Review of heavy- and light-chain replacements in an antibody Fv against a BetR N-terminal domain protein from Rothia

The target is the transcription regulator BetR N-terminal domain-containing protein from Rothia, and the sequence shown may be only one domain of it.

Target sequence: MYFMNTGRSISVEVGMNVRAELARSGQTIAAAATALNMSAPAFRRRLKGQVPFNVAELKEIQRITGTPFSDLVKVTEKAIAV

Starting antibody Fv, heavy chain then light chain, with residues numbered sequentially along each chain: VH: QVQLQQSGAELVRPGTSVKISCKASGYDSSDSWLGWVKQRPGHGLEWIGDIYPGEGKINYNEKFKGKATLTADTSSSTAYMQLSSLTSEDSAVYFCATNLAYGQYWGQGTTLTVSS VL: DIQMTQSSSSFSVSLGDRTTITCKASEDISGRLAWFQQKPGNAPRLLISGASILRTGVPSRFSGSGSGKDYTLSITSLQTEDVATYYCQQYYKKPRTFGGGTKLEIK

Co-folded model of the target and the binder:
Amino acid sequence: MYFMNTGRSISVEVGMNVRAELARSGQTIAAAATALNMSAPAFRRRLKGQVPFNVAELKEIQRITGTPFSDLVKVTEKAIAV
Amino acid sequence: QVQLQQSGAELVRPGTSVKISCKASGYDSSDSWLGWVKQRPGHGLEWIGDIYPGEGKINYNEKFKGKATLTADTSSSTAYMQLSSLTSEDSAVYFCATNLAYGQYWGQGTTLTVSS
Amino acid sequence: DIQMTQSSSSFSVSLGDRTTITCKASEDISGRLAWFQQKPGNAPRLLISGASILRTGVPSRFSGSGSGKDYTLSITSLQTEDVATYYCQQYYKKPRTFGGGTKLEIK
Repeated sequence: MYFMNTGRSISVEVGMNVRAELARSGQTIAAAATALNMSAPAFRRRLKGQVPFNVAELKEIQRITGTPFSDLVKVTEKAIAV
Repeated sequence: QVQLQQSGAELVRPGTSVKISCKASGYDSSDSWLGWVKQRPGHGLEWIGDIYPGEGKINYNEKFKGKATLTADTSSSTAYMQLSSLTSEDSAVYFCATNLAYGQYWGQGTTLTVSS
Repeated sequence: DIQMTQSSSSFSVSLGDRTTITCKASEDISGRLAWFQQKPGNAPRLLISGASILRTGVPSRFSGSGSGKDYTLSITSLQTEDVATYYCQQYYKKPRTFGGGTKLEIK
């Protein structure tokens, strides 16, 4: 089976997950950036996937959002059948 | 110190309206979600809705659309919930609450009694 | 809306005992489950979020577990200050919804 797929990078998908879980838990970008000891612009670069979140940052996101870690790092990458 | 201070108890007649306030201090209330919760005696808790004052975003529980109206005044750091067309079913304690990075904070509650 | 059911409305327990409070969701909430403690005259206090993440300042005798639709709050070595009503809440979908509460009583 063959089909076209335009996948997003892992960093972009993790950033999307973090943004969704902040919204779900009622946390703001500014509050999350403060919790990670970084500026809001630096945090937004991670949300866009321009800089990857590291493990320590994701653990802190897990703590403030109450999200299972596996859901933060969940990606939809699939092997593309040719 | 983060504090949410609510307005005092209200005793009102059916069919009227009431406006409950929640004044925030110790943090930037324009940049955080503020939620509202209803608690009737012997009935548990119901989420009414929330408001993000800095962007004017509001979410309502469908059960409370038409009953509750959420507003905020960012210059005074005060959020409001107006309850309209009051009935005895609206008699409850109402709480405001916010999640911040370092903890969850609640107002002290406002008791509303709707009595004929 | 997702209904949250706490099947027991009250428990009588002895000091020092272990007790378990259960909460069932009407659909899978993928661990977005919080537990609150409330004493008479006070606002609720968040104990646990994410089903199992203990919030800062909450005693370690509290723990949470569960997945899917089924969740539990455990209190080991019950203390007098733990006498309260406990509520679960899902925050998976809006509107957020609470269980009916479980009141812990002594003896």

Every structure and every verdict on binding below was computed, and none was measured in an experiment.

Where heavy Tyr102Gly, light Ser30Arg and light Gly31Tyr were made together, the binder's predicted affinity climbed, and all three became part of the parent. Heavy Tyr102, in CDR-H3, had only grazed target Ala35, and Gly102 made no lasting contact. In CDR-L1, light Ser30 had been loosely placed by target Pro68, whereas Arg30 formed a salt bridge with target Asp71. Its neighbor Tyr31 lay against Pro68, where Gly31 had offered almost nothing. The likeliest reason for the gain is the new charge pairing and ring contact in CDR-L1, though the variant does not separate them from the heavy-chain change.

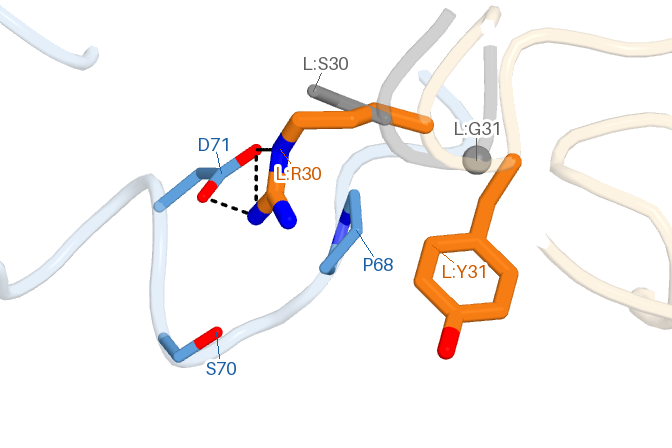
Light Ser30Arg and Gly31Tyr near target Pro68, Ser70 and Asp71, with the old side chains in gray, the new ones in orange and the target in blue. Throughout, dashed lines are the polar contacts of just the one model drawn; the description keeps to bonds found in a majority of the models.

Light Arg30Ser, light Tyr31Ser and light Tyr92Glu were predicted to render the binder less potent than the parent, so none was kept. Ser30 lost the salt bridge with target Asp71, and Ser31 lost most of the contact with target Pro68. In CDR-L3, Tyr92 had rested its ring on target Arg24 while its backbone hydrogen-bonded to the same residue. Glu92 kept the backbone bond and added a salt bridge with Arg24. That new pairing probably did not make up for what the three replacements gave away together.

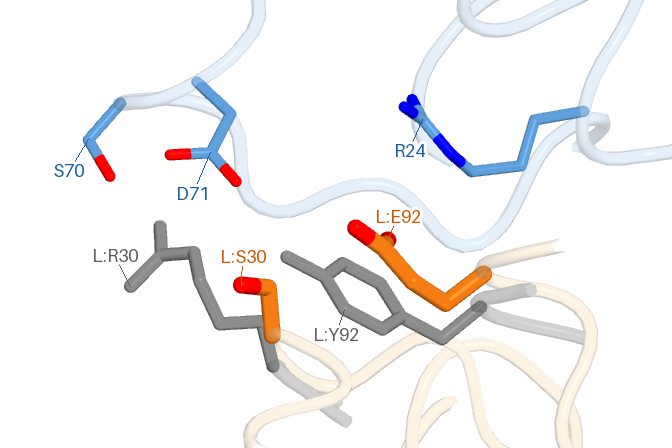
Light Tyr92Glu and Arg30Ser, shown with target Arg24, Ser70 and Asp71.

The binder's predicted affinity for the target following light Tyr92Lys, with the parent as reference, decreased, and Tyr92 stayed. This was a single replacement, so the result belongs to it alone. The backbone hydrogen bond to target Arg24 survived, but the ring's contact with that arginine was gone. The probable reason is that lysine brings a positive charge up to a positively charged residue and has no aromatic face to offer in return. A new backbone bond between light Gly50 and target Gly66 did not rescue the variant.

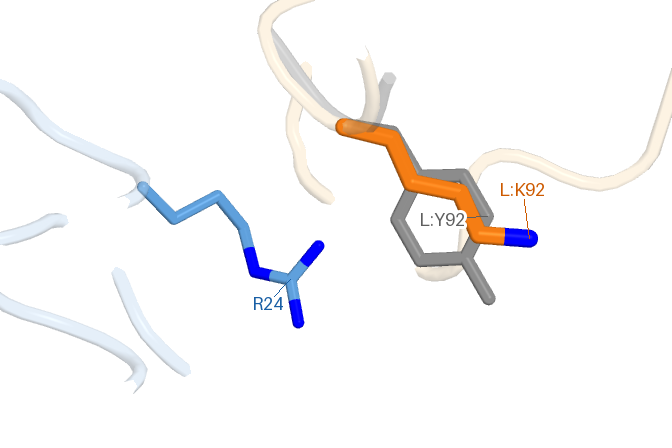
Light Tyr92Lys beside target Arg24.

Put simply, heavy Tyr52Trp, light Arg55Lys and light Tyr92Ser together made a binder predicted to stick to the target less tightly, and the parent stood. Heavy Trp52, in CDR-H2, still lay against target Thr28, as Tyr52 had. Light Arg55, in CDR-L2, had hydrogen-bonded through its side chain to the backbone of target Arg63, and Lys55 had only a marginal contact there. Light Ser92 kept the backbone bond to target Arg24 but lost the ring contact. The two light-chain losses may both have counted, and the variant cannot rank them.

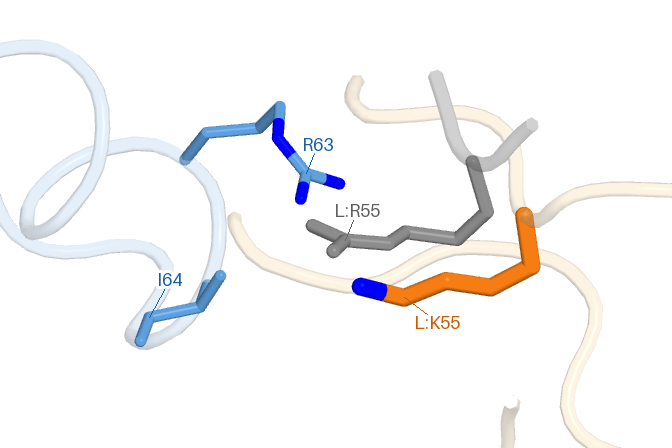
Light Arg55Lys close to target Arg63 and Ile64.

Where heavy Asp31Val, light Arg32Trp and light Arg55Glu were made, the binder's predicted affinity slipped by a wide margin, and the parent was unchanged. In the parent, heavy Asp31 in CDR-H1 hydrogen-bonded through its backbone to target Thr28, and light Arg32 in CDR-L1 formed salt bridges with target Glu21 and Asp71. The model could not place this variant reliably, so its own contacts cannot be read. One plausible factor is that tryptophan has no charge with which to answer those two acids.

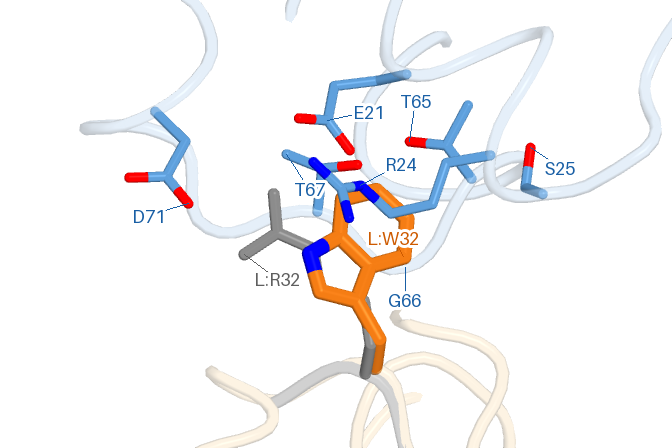
Light Arg32Trp laid onto the earlier design's pose, with target Glu21, Arg24, Ser25, Thr65, Gly66, Thr67 and Asp71.

Heavy Trp33Ile, light Arg32Lys and light Ile53Asn were predicted to leave the binder less potent than the parent, and all three were dropped. Heavy Ile33, in CDR-H1, still touched target Gly26 and also reached Thr28. Light Lys32 kept both salt bridges and added a hydrogen bond to target Thr67. Light Ile53, in CDR-L2, had rested against target Arg63 and Gly66, and Asn53 replaced that with a side-chain hydrogen bond to the backbone of Arg63. The contacts do not clearly explain the loss, although trading a greasy contact for a polar one at position 53 may have contributed.

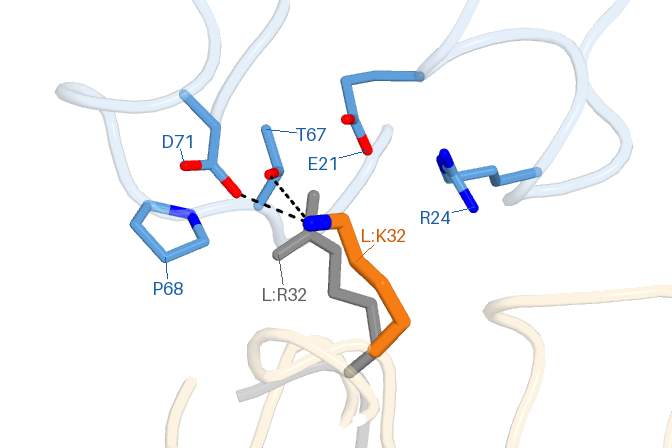
Light Arg32Lys among target Glu21, Arg24, Thr67, Pro68 and Asp71.

The predicted affinity following heavy Gly103Lys, again with the parent as reference, increased, and Lys103 was carried forward. Neither Gly103 nor Lys103, in CDR-H3, held a lasting contact with the target. What changed was nearby: the side chain of heavy Asn99 and the backbone of heavy Ala101 both gained hydrogen bonds to target Gln27, while Ala101 lost its contact with target Thr34. Replacing a flexible glycine may have steadied the loop, but the contacts do not show this directly.

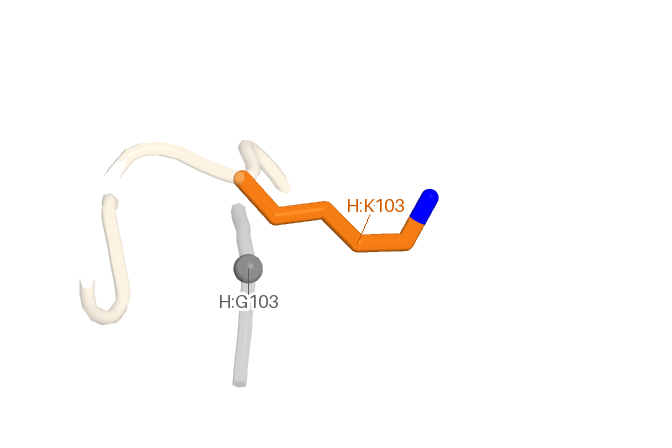
Heavy Gly103Lys, with no target residue close enough to be drawn.

Put simply, heavy Trp33Lys, heavy Gly102Tyr and light Arg55Gln gave a binder predicted to stick to the target more tightly, and all three entered the parent. Tyrosine was thus back at heavy 102, now in a changed setting. There it lay against target Ala35, Glu60, Arg63 and Ile64 and hydrogen-bonded to Glu60. Heavy Lys33 kept the contact with target Gly26. Light Gln55 gave up the bond to the backbone of target Arg63, but also removed a positive charge from beside that arginine. Elsewhere, heavy Glu55 formed a salt bridge with target Arg44. Tyr102 brought the most new contact, so its mix of ring and polar group is a reasonable partial explanation, though not an isolated one.

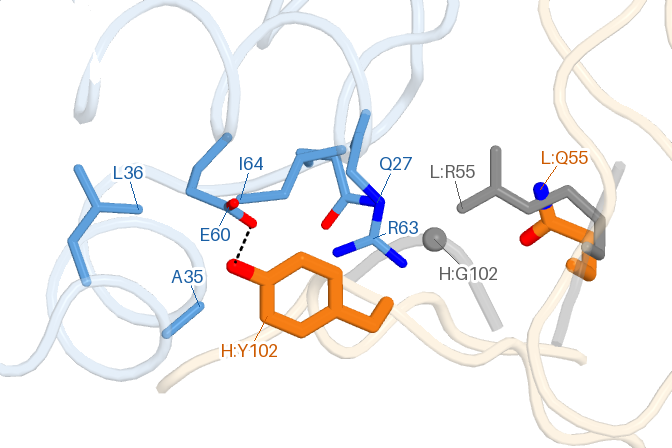
Heavy Gly102Tyr and light Arg55Gln, with target Gln27, Ala35, Leu36, Glu60, Arg63 and Ile64.

Where heavy Leu100Tyr, heavy Tyr102Glu and light Arg96Thr were made, the binder's predicted affinity slipped badly, and the parent was retained. Heavy Leu100 had scarcely met target Gln27. Heavy Tyr102 had its broad contact around target Glu60, and light Arg96, in CDR-L3, hydrogen-bonded through its side chain to the backbones of target Arg24 and Ser25. No trustworthy placement emerged for the variant. Glutamate at 102 would put a negative charge in the neighborhood of Glu60, which may be one reason among three candidates.

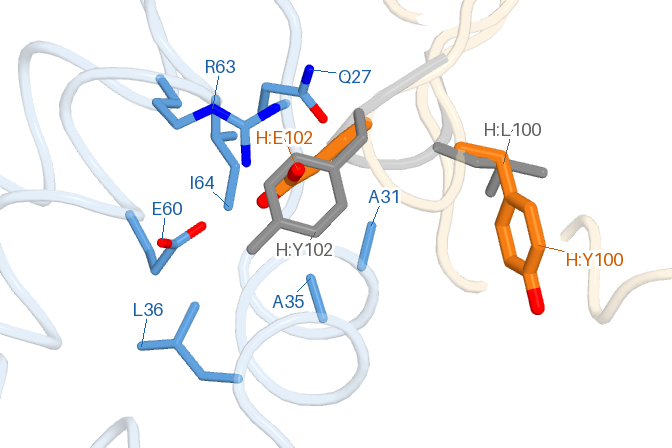
Heavy Tyr102Glu and Leu100Tyr laid onto the earlier design's pose, near target Gln27, Ala31, Ala35, Leu36, Glu60, Arg63 and Ile64.

Heavy Tyr102Leu, light Arg30Asn and light Tyr91Arg were predicted to render the binder less potent than the parent, and they went no further. Heavy Leu102 still touched target Arg63 and Ile64 but lost Ala35 and Glu60. Light Asn30 kept a hydrogen bond to target Asp71, without the salt bridge or the bond to Ser70. In CDR-L3, light Tyr91 had rested on target Arg24 and bonded to the backbone of Gly66, and Arg91 kept only a trace of this. Leucine cannot hydrogen-bond through its side chain, which probably accounts for part of the loss.

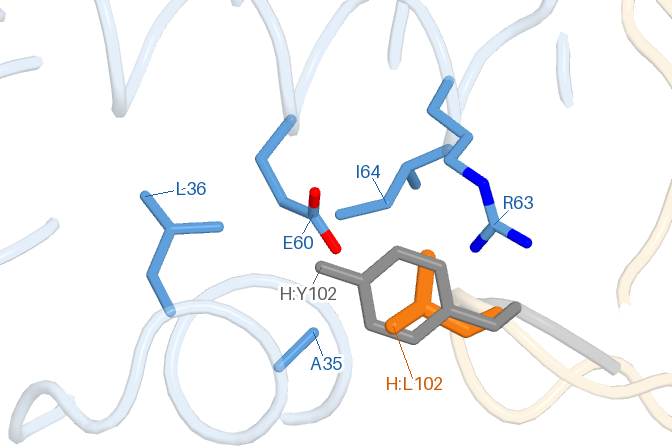
Heavy Tyr102Leu near target Ala35, Leu36, Glu60, Arg63 and Ile64.

Predicted affinity following heavy Tyr102Pro, light Arg30Lys and light Tyr92His, measured against the parent, decreased sharply, and the parent held. Heavy Pro102 made no durable contact with the target. Light Lys30, although still positively charged, lost touch with target Ser70 and Asp71. Light His92 kept the backbone bond to target Arg24 and added a side-chain one, but the tyrosine's broader ring contact was missing. The salt bridge between heavy Glu55 and target Arg44 also disappeared. Proline's small, nonpolar side chain is a likely contributor, with the other two replacements still in question.

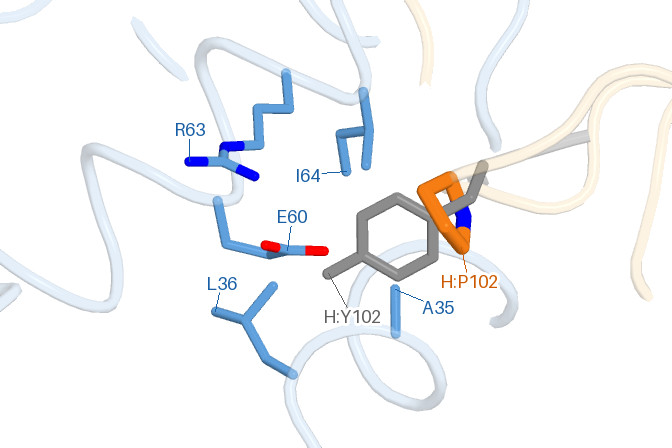
Heavy Tyr102Pro, with target Ala35, Leu36, Glu60, Arg63 and Ile64.

Put simply, heavy Tyr102Asp, light Arg32Lys and light Gly50Phe made a binder predicted to stick to the target much less tightly, and none was adopted. The parent's Tyr102 had its contacts around target Glu60, its light Arg32 paired with target Glu21 and Asp71, and its light Gly50, in CDR-L2, came just within reach of target Gly66. The variant's position on the target could not be modeled dependably. Phenylalanine is far bulkier than glycine and may have crowded that spot, but aspartate near Glu60 is an equally open suspect.

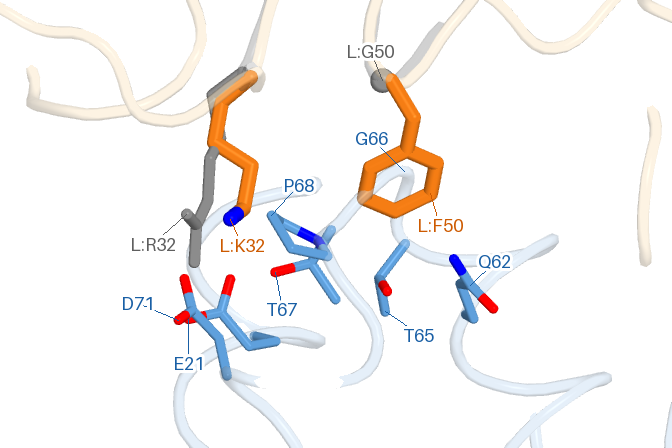
Light Arg32Lys and Gly50Phe laid onto the earlier design's pose, with target Glu21, Gln62, Thr65, Gly66, Thr67, Pro68 and Asp71.

Where heavy Asn99Tyr, heavy Leu100Pro and light Arg30Tyr were made, the binder's predicted affinity slipped steeply, and the parent remained. The whole binder moved on the target. The side chain of heavy Asn99, in CDR-H3, had hydrogen-bonded to the backbone of target Ser25, whereas Tyr99 had only a backbone bond to Gln27. Heavy Pro100 made no stable contact, and light Tyr30 merely brushed target Pro68. An uncharged ring cannot replace arginine's pairing with Asp71, which is probably part of the explanation.

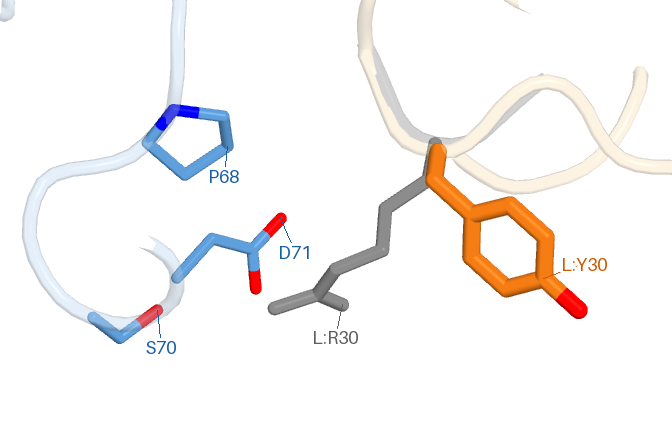
Light Arg30Tyr beside target Pro68, Ser70 and Asp71.

Heavy Leu100Val, made alone, was predicted to render the binder far less potent than the parent, and Leu100 was kept. The direct contact at stake was small, a glancing one with target Gln27. The wider losses were the salt bridge from heavy Glu55 to target Arg44, the contact of heavy Ala101 with target Ile64 and the hydrogen bond from light Arg32 to target Thr67. Valine is shorter than leucine, so Leu100 may matter mainly for supporting the loop around it.

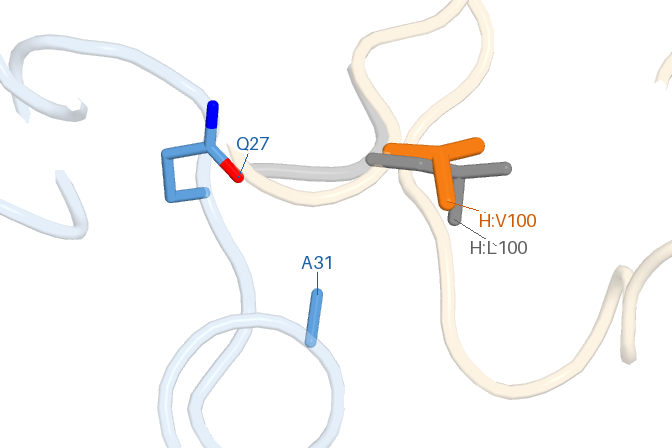
Heavy Leu100Val near target Gln27 and Ala31.

The predicted affinity following heavy Asn99Gly, another single replacement, decreased greatly from that of the parent, and Asn99 stayed. Gly99 came only near target Gly26 and could not supply the side-chain hydrogen bond to the backbone of Ser25. The bridge from heavy Glu55 to target Arg44 and the bond from light Arg32 to target Thr67 were lost as well. The missing polar side chain is the simplest reading of the result.

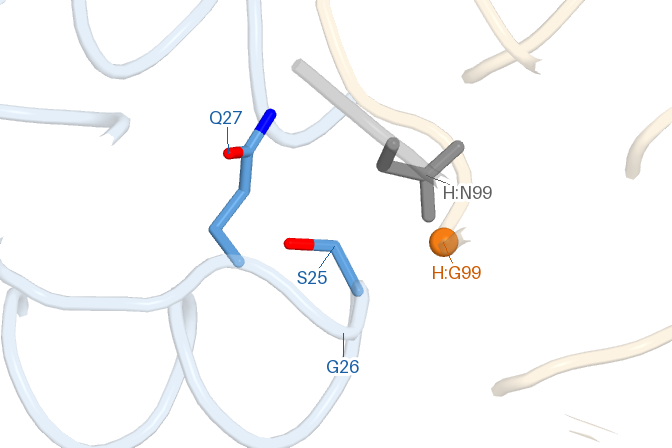
Heavy Asn99Gly, with target Ser25, Gly26 and Gln27.

Put simply, heavy Lys33Thr, light Arg30Tyr and light Arg32Trp made a binder predicted to stick to the target far less tightly, and the parent was left alone. Heavy Lys33 had touched target Gly26, while the two light-chain arginines had both paired with target Asp71, Arg32 also answering Glu21. The model gave no dependable arrangement for the variant. Removing two positive charges that faced acidic residues is the likeliest cause, though Lys33Thr cannot be excluded.

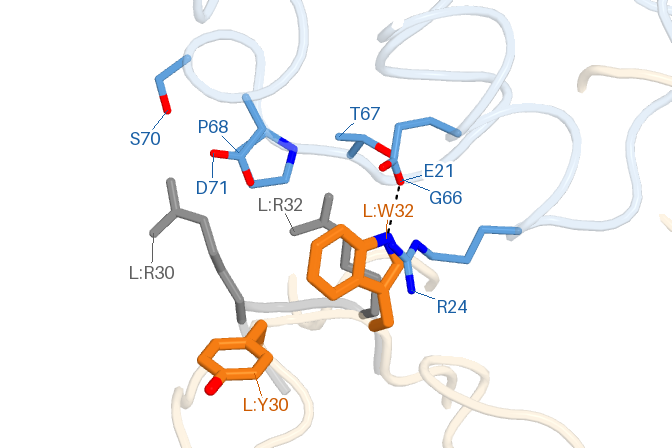
Light Arg32Trp and Arg30Tyr around target Glu21, Arg24, Gly66, Thr67, Pro68, Ser70 and Asp71.

Where light Arg32Met, light Gly50Met and light Tyr91Pro were made, the binder's predicted affinity slipped heavily, and the parent was not altered. The replacements struck the salt bridges to target Glu21 and Asp71, the tight spot near Gly66, and the tyrosine that lay on Arg24 and bonded to the backbone of Gly66. Once more the pose was too uncertain to interpret. Methionine carries no charge, which may explain some of the loss.

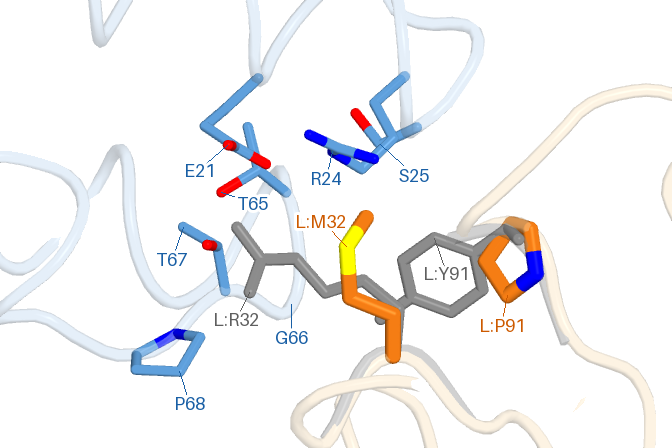
Light Arg32Met and Tyr91Pro laid onto the earlier design's pose, with target Glu21, Arg24, Ser25, Thr65, Gly66, Thr67 and Pro68.

Heavy Lys33Trp, light Arg30Ser and light Tyr92Leu were predicted to render the binder much less potent than the parent, and they were rejected. Heavy Trp33 still lay against target Gly26, and light Leu92 kept both its backbone bond to target Arg24 and its contact there. Light Ser30 held a hydrogen bond to target Asp71 but no salt bridge. The links from heavy Glu55 to target Arg44 and from light Arg32 to target Thr67 were gone. The lost charge at light 30 is one probable factor, yet these contacts do not fully explain so large a drop.

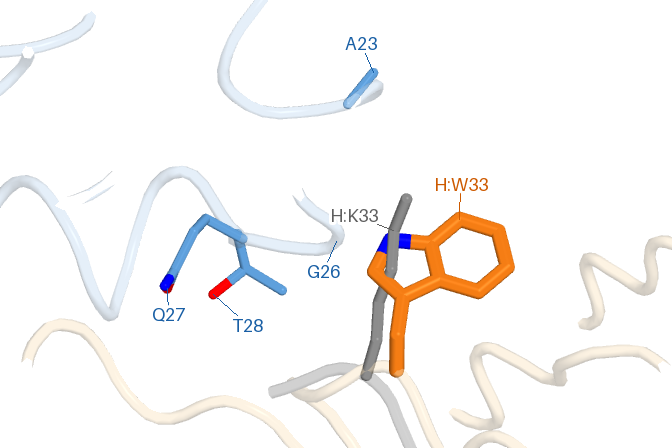
Heavy Lys33Trp, with target Ala23, Gly26, Gln27 and Thr28.

The best design overall was therefore the parent that carried heavy Lys33, Tyr102 and Lys103 with light Arg30, Tyr31 and Gln55. It differed from the start by heavy Trp33Lys and Gly103Lys and by light Ser30Arg, Gly31Tyr and Arg55Gln, and it was predicted to bind far better than the start.

Final antibody Fv, heavy chain then light chain: VH: QVQLQQSGAELVRPGTSVKISCKASGYDSSDSKLGWVKQRPGHGLEWIGDIYPGEGKINYNEKFKGKATLTADTSSSTAYMQLSSLTSEDSAVYFCATNLAYKQYWGQGTTLTVSS VL: DIQMTQSSSSFSVSLGDRTTITCKASEDIRYRLAWFQQKPGNAPRLLISGASILQTGVPSRFSGSGSGKDYTLSITSLQTEDVATYYCQQYYKKPRTFGGGTKLEIK

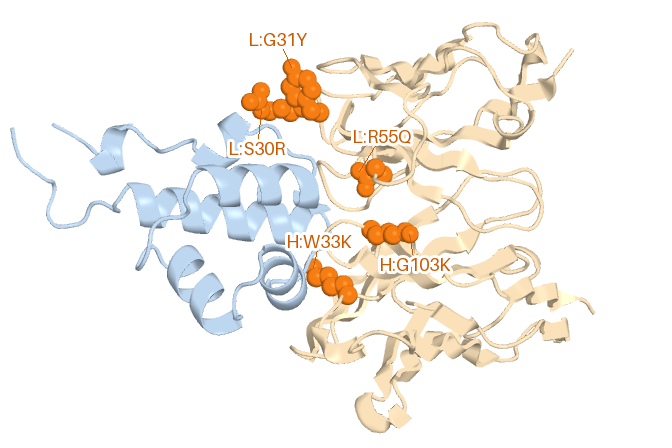
The whole final complex, with the target in pale blue, the binder in pale orange and the side chains that differ from the start as orange spheres.

For this target, the predictions favor a light chain that brings positive charge to target Glu21 and Asp71. Arginine at light 32 and light 30 did this, and every replacement of either in the improved designs accompanied a loss, though always alongside other changes. Lysine was not a dependable substitute, even where it kept the salt bridges at 32. Around target Arg24, the predictions favor tyrosine at light 92 and 91. Lysine at 92 lost on its own, while the evidence at 91 comes only from combinations. Tyrosine at light 31 suits target Pro68, and glycine at light 50 is the safer choice beside Gly66, again with that caution.

On the heavy chain, Asn99 and Leu100 have the firmest support, since Asn99Gly and Leu100Val each failed alone by a wide margin. Position 99 wants a polar side chain that can reach the backbone of target Ser25, and position 100 wants leucine, probably for the loop's sake. At 102, a tyrosine that can meet both target Ile64 and Glu60 is favored in the final setting, although glycine was tolerated there earlier. Lysine at 103 helped by itself for reasons the contacts leave open, and lysine at 33 is supported only in combination. What to avoid is added positive charge against target Arg24, acidic residues at heavy 102 near Glu60, loss of the arginines facing Glu21 and Asp71, and casual changes at heavy 99 and 100.